Editing a minibinder against a DUF7660 protein

The target is the DUF7660 domain-containing protein from Polycladospora coralii.

Target sequence: MKLQEMVTSIQTKADFVAFVEALEDHLETDPKAWKHTSLDDYIEAIGDWVEDMEDTLPQEPTWQIVAKMLLAASQYE

Starting minibinder: QKLSNAQIKRIFKDYWIFQAFYNAVKELEEEEEEEGESEEIEKAIELLKKLAKKIFSNEFGPEEAKKYSLEEQYKIFKEAVEKYKAALAA

Backbone model:
């Protein structure tokens, strides 16, 4: 199952934990698909994504939004 | 030194991200207290803590970050954000 499809289904903390396992497995099995693997680059990508999505983000974060940040940061330029 | 409005907006953004990771950590820690430890939950907590602490370190400096637990970092970050909000209103 694609990580993007998992993210759209996240409702609970258990869904989020399962997503994190899948995310870490993806990095381990296909690291070349990730553009940002250092902590510095990954955090910068999260920040850039949030800045661009600012108008669409809720005041209170959700499990799904946290997962979206983590997934987007793997690729976001 | 006074921060520009753009710099203050960036700090508010970073606080929102920090808060997202911090709240997730607290919810997962509560789950373990109630249901028992889980390797999967521990891995998620470790990731989220690492990310939150890095954001704090970027905003407040690595030496300042070393002094404080995640909970203390949250209080410091929140207080700083409230002070900047008050300064903008004045």
């Amino acid at each position: 199952m694609k990580l993007q499809e998992m993210v759209t289904s996240i409702q609970t903390k258990a869904d989020f934990v399962a997503f994190v396992e899948a995310l870490e497995d993806h990095l381990e099995t296909d690291p070349k698909a990730w553009k940002h693997t250092s902590l510095d680059d990954y955090i910068e990508a999260i920040g850039d994504w949030v800045e661009d999505m600012e108008d669409t983000l809720p005041q209170e974060p959700t499990w799904q939004i946290v997962a979206k940040m983590l997934l987007a940061a793997s690729q976001y330029e | 030194q006074k921060l520009s409005n753009a710099q203050i907006k960036r700090i508010f953004k970073d606080y929102w991200i920090f808060q997202a990771f911090y709240n997730a950590v607290k919810e997962l820690e509560e789950e373990e207290e109630e249901e028992g430890e889980s390797e999967e939950i521990e891995k998620a907590i470790e990731l989220l803590k690492k990310l939150a602490k890095k954001i704090f370190s970027n905003e407040f400096g690595p030496e300042e970050a070393k002094k404080y637990s995640l909970e203390e970092q949250y209080k410091i970050f929140k207080e700083a954000v409230e002070k900047y909000k008050a300064a903008l209103a004045a």

Every structure and effect described here comes from comparing computed predictions, not from measurement.

1. What does L28R/L47I do? L28, in the binder's first helix, rests against target K13 and W63, while L47, in the second, only grazes target V20, E24 and L70. The calculation strongly disfavors the pair. I47 reaches target E24, but R28 gives up both of leucine's partners and just brushes V17. A positive charge may fit poorly beside the target's lysine and nonpolar side chains.

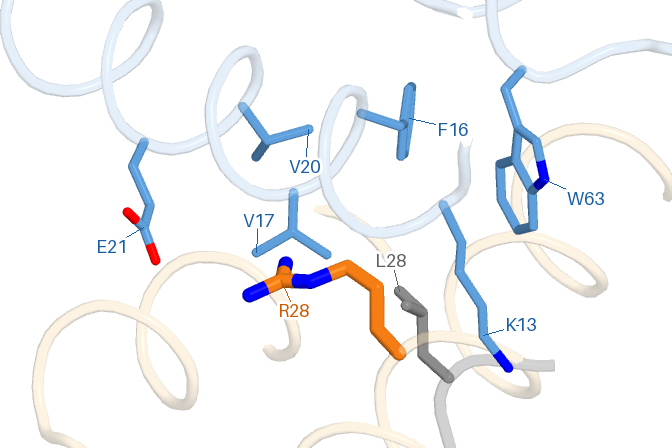
L28R near target K13, V17 and W63, with the old side chain in gray, the new one in orange and target residues in blue. Each close-up shows one of several predicted models, with close polar atoms joined by dashes; some don't hold up in repeat predictions, and the text doesn't count them.

2. How does E40S/L51I fare? Both sit in the second helix, E40 near the like-charged target E21 and L51 against target Y42 and I43. This combination is disfavored. S40 hydrogen-bonds to E21 and I51 keeps leucine's partners, so the local contacts offer little explanation. Farther away, binder K9 loses its salt bridge to target E54, perhaps reflecting a shift in the fit.

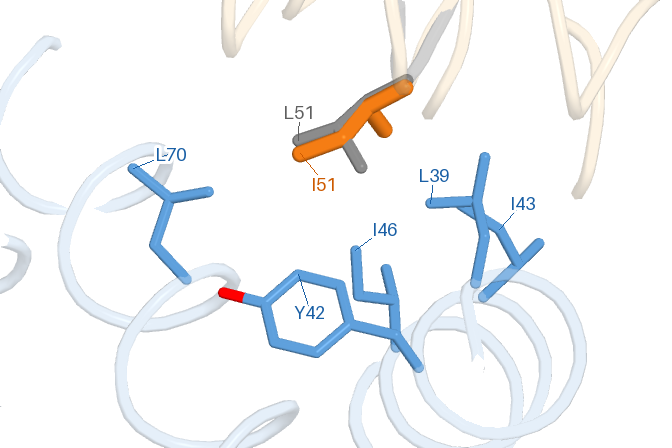
L51I beside target Y42 and I43.

3. What about K54M/N58Y? Binder K54, in the second helix, lies along target L39, D40 and I43 and forms a salt bridge with D40; nearby N58 hardly reaches I43. The calculation disfavors these edits. M54 keeps the nonpolar contacts but loses D40, and Y58 finds no stable partner. The missing charge pair is a plausible cost.

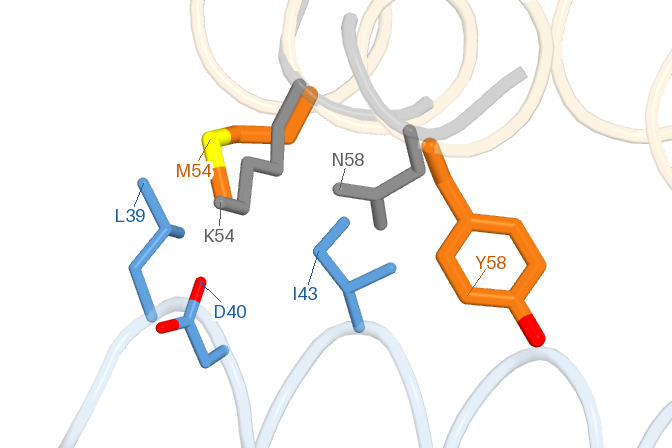
K54M and N58Y with target L39, D40 and I43.

4. What happens with W16F/K54W? W16, in the first helix, nestles among target V50, L57, P61, I65 and M69 and hydrogen-bonds to the backbone of P58 and Q59. Binder K54 pairs with target D40. The variant is strongly disfavored by the calculation. F16 loses V50 and, lacking tryptophan's ring NH, both backbone bonds. W54 touches the same residues as lysine but cannot form the salt bridge. Either loss could matter.

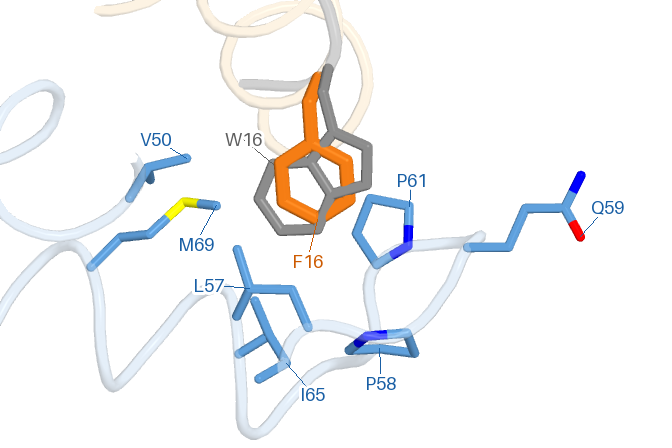
W16F among target V50, L57, P58, Q59, P61, I65 and M69.

5. How do the charge-preserving edits E31D/K54R compare? E31, in the first helix, forms a salt bridge with target K13, as binder K54 does with target D40. The calculation comes out against them. Both bridges survive, although R54 sits less closely against D40 and binder K9 loses target E54. Side-chain length and shape may therefore count alongside charge.

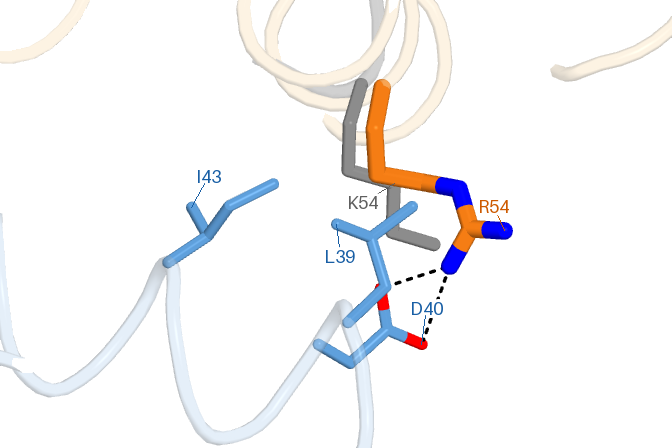
K54R beside target L39, D40 and I43.

6. What comes of L28F/L51I? Binder L28 touches target K13 and W63, and binder L51 touches target Y42 and I43. The result is disfavored. F28 adds target F16 and V17, but I51 lets go of Y42, and binder F21 and I41 lose target I46 and V17, respectively. The larger ring may displace its neighbors, though L51I also appears in the disfavored round 2 and could be responsible.

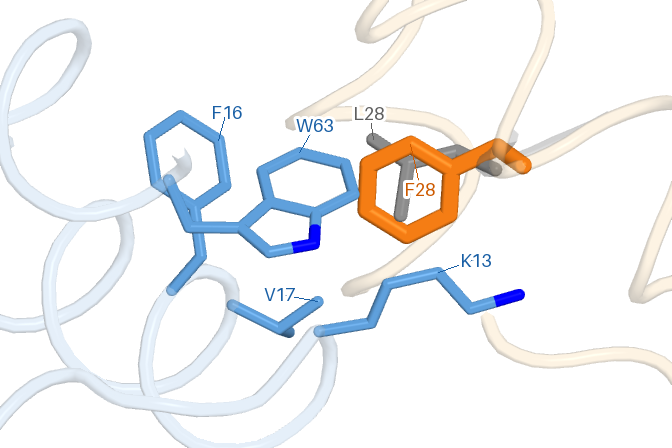
L28F with target K13, F16, V17 and W63.

7. What is the effect of K9E/L51D? K9, in the first helix, pairs with target E54, and binder L51 covers target Y42 and I43. The calculation strongly disfavors this variant and yields no reliable bound arrangement, so there are no new contacts to read. In the earlier arrangement, one acid would face a glutamate and the other a nonpolar patch, both likely to be costly.

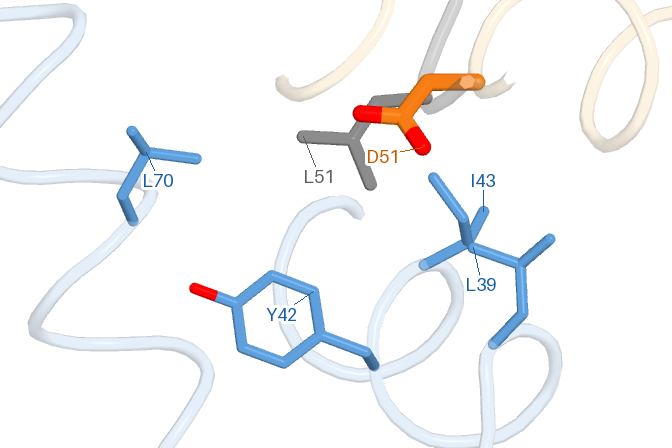
L51D laid onto the earlier design's pose, with target L39, Y42, I43 and L70.

8. Where does K13E/A44M lead? The binder's own K13, in the first helix, lies over target G47, V50 and E51, with a hydrogen bond to the G47 backbone and a salt bridge to E51. A44, in the second helix, touches target V20. The pair is disfavored by the calculation. M44 extends to target F16 and V17, but E13 loses the backbone bond and puts a negative charge beside E51. That repulsion may outweigh any added packing.

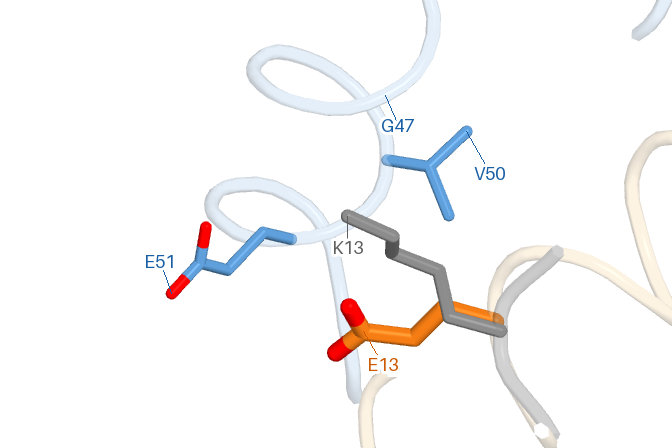
Binder K13E with target G47, V50 and E51.

9. How about L28I/E31Q? Binder L28 and E31 both contact target K13, the leucine also meeting W63 and the glutamate supplying a salt bridge. The calculation sees little difference, and the starting design stays in place. I28 keeps W63 and trades K13 for target F16 and V17, while Q31 touches K13 without a charge pair. That bridge may be dispensable, or the new packing may offset its loss.

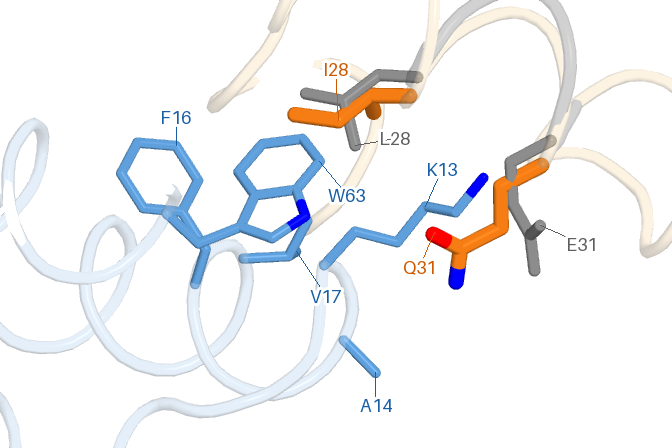
L28I and E31Q near target K13, F16, V17 and W63.

10. What follows from E40D/L48F? In the second helix, E40 sits near target E21 and L48 leans on target F16. These edits are disfavored. D40 still faces a like charge, while F48 adds target V20 and L70. Meanwhile binder W16 loses target M69 and binder F21 loses target V66, so the extra bulk may unsettle the packing nearby.

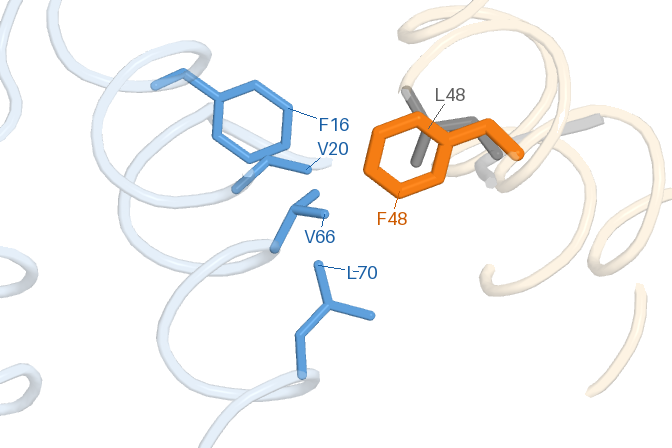
L48F with target F16, V20, V66 and L70.

11. What does K9G/L28R bring? Binder K9 bridges to target E54, and binder L28 rests on target K13 and W63. The calculation disfavors the pair by a wide margin. G9 makes no lasting contact, and R28 touches only target V17. Glycine may loosen the helix, but the echo of round 1 casts suspicion on arginine, which again abandons W63.

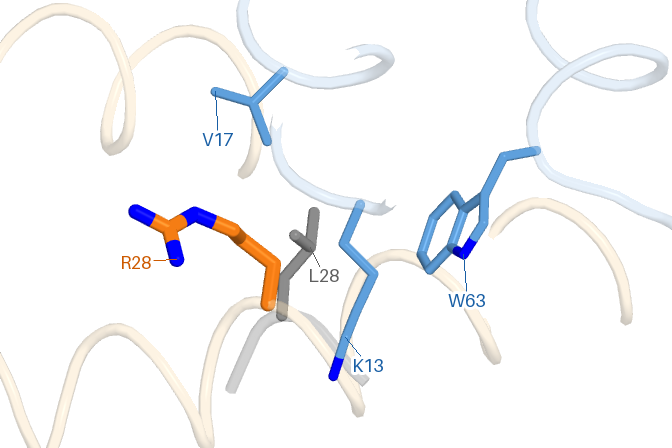
L28R beside target K13, V17 and W63.

12. How does Q19R/A24M turn out? Both are in the first helix, where Q19 has no consistent partner and A24 touches target W63. The calculation favors this pair, and it becomes the best design so far. R19 forms a salt bridge with target E60 and a hydrogen bond to the Q59 backbone. M24 spreads across target T62, W63 and V66. The charge match and the longer nonpolar side chain could each help, but their shares cannot be separated.

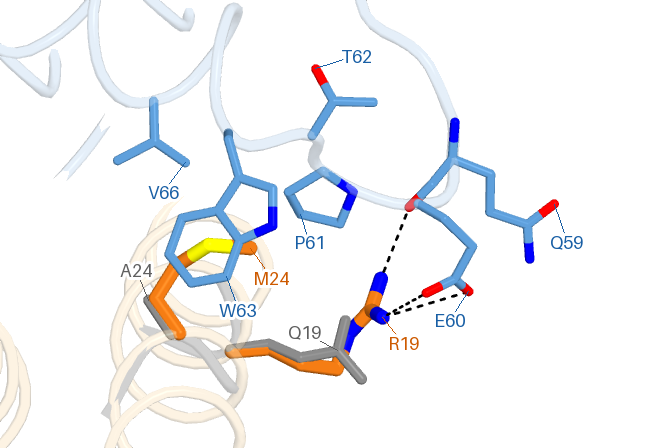
A24M and Q19R with target Q59, E60, P61, T62, W63 and V66.

13. With those edits carried forward, what does M24Q/K54E do? Binder M24 covers target T62, W63 and V66, and binder K54 pairs with target D40. Against the best design so far, the variant is disfavored. Q24 loses T62 and brings a polar amide to W63 and V66, while E54 replaces the salt bridge with neighboring negative charges. Both look like poorer chemical matches.

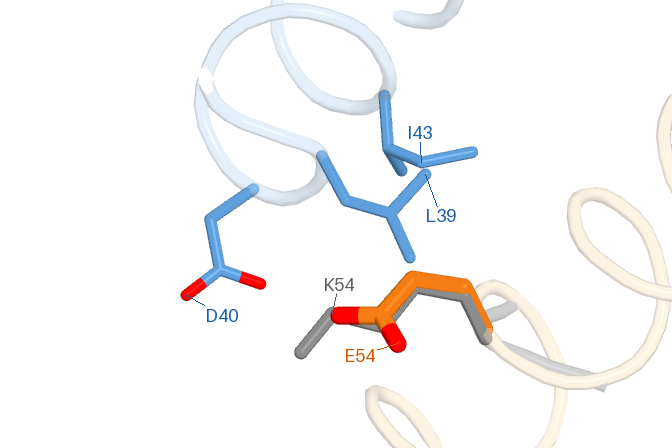
K54E with target L39, D40 and I43.

14. What about K13A/L28Q? Binder K13 bonds to the target G47 backbone and lies along V50 and E51, while binder L28 meets target K13 and W63. The calculation disfavors the combination. A13 scarcely reaches its site, and Q28 hydrogen-bonds to target K13 but leaves W63. Binder R10 picks up target E44, G47 and D48, yet binder W16 loses V50 and both backbone bonds. A long side chain at position 13 may help keep this region seated.

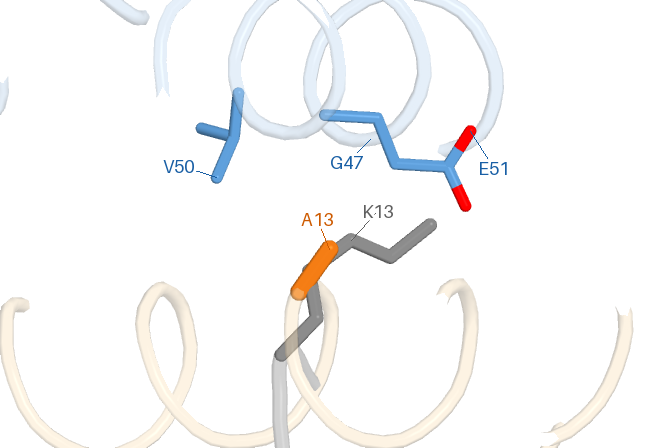
Binder K13A with target G47, V50 and E51.

15. How does K13R/N23I compare? In the best design so far, binder K13 contacts target G47, V50 and E51 but has no salt bridge, and N23, also in the first helix, only skims target E60. This pair is favored by the calculation and becomes the best design so far. R13 keeps the G47 backbone bond and restores the bridge to E51. I23 settles against target P61, as does binder M24, although R19 loses its bond to target Q59. Arginine's reach and the added cover over the proline are both plausible contributors.

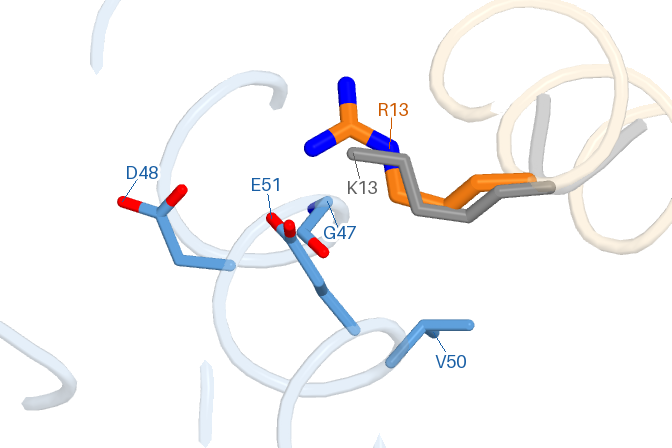
Binder K13R with target G47, D48, V50 and E51.

16. What happens on adding W16Y/E40K? Binder W16 now touches target V50, L57 and P61 and bonds to the P58 and Q59 backbone, while binder E40 still faces target E21. The calculation disfavors the change. K40 gains a salt bridge to E21. Y16 keeps L57 and the P58 bond and picks up M69, but loses V50, P61 and Q59, and binder R13 loses its bond to target G47. Tyrosine seems to fill this site less well than tryptophan.

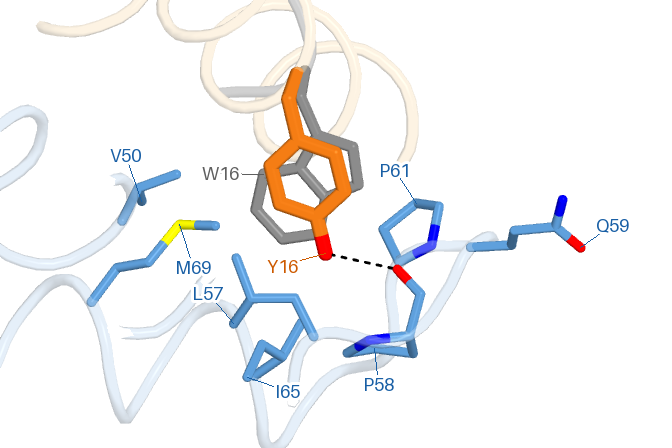
W16Y among target V50, L57, P58, Q59, P61, I65 and M69.

17. What is the effect of E40K/A87E? Binder E40 sits by target E21, and A87, in the fourth helix, has no regular contact with the target. The calculation rates this about level with the best design so far, so neither edit is kept. K40 again bridges to E21 and E87 stays clear of the target. The bridge apparently adds little, which points to W16Y as the likelier cost in round 16.

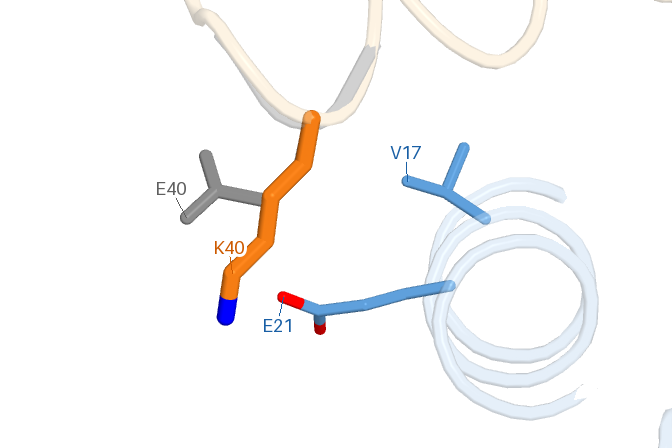
E40K with target V17 and E21.

The best design overall comes from round 15 and carries K13R/Q19R/N23I/A24M, all in the first helix. The calculation favors it over the start and predicts its interface with confidence.

Final sequence: QKLSNAQIKRIFRDYWIFRAFYIMVKELEEEEEEEGESEEIEKAIELLKKLAKKIFSNEFGPEEAKKYSLEEQYKIFKEAVEKYKAALAA

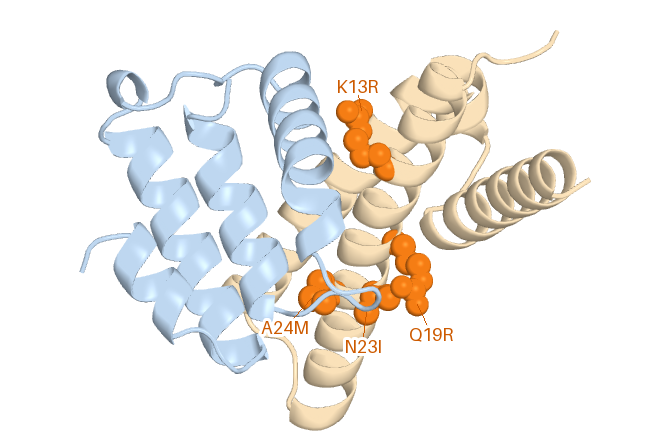
The whole final complex, with the target in pale blue, the binder in pale orange and side chains that differ from the start as orange spheres.

What does this target want from a binder? Because the edits come in pairs, preferences at single positions remain inferences. In the first helix, the predictions favor tryptophan at 16, which combines nonpolar contact with hydrogen bonds to the target's P58 and Q59 backbone. They favor long, positive side chains at 13 and 19, facing target E51 and E60, and nonpolar ones at 23 and 24, covering the target's stretch from P61 to V66. Position 28 appears best suited to leucine or isoleucine against target W63. Binder I17 and F21, never edited, supply further nonpolar contact around target V50, V66, M69 and L70.

In the second helix, the predictions favor keeping leucine at 48 against target F16, leucine at 51 against Y42 and I43, and lysine at 54 beside D40. Charge seems less important at binder positions 31 and 40.

The predictions argue against arginine at 28, smaller aromatic rings at 16, alanine at 13 and acids at 13, 51 or 54. They also give no support to bulk for its own sake: larger side chains at 28, 44 and 48 reach more of the target, but each comes with contacts lost elsewhere, in a design the calculation disfavors.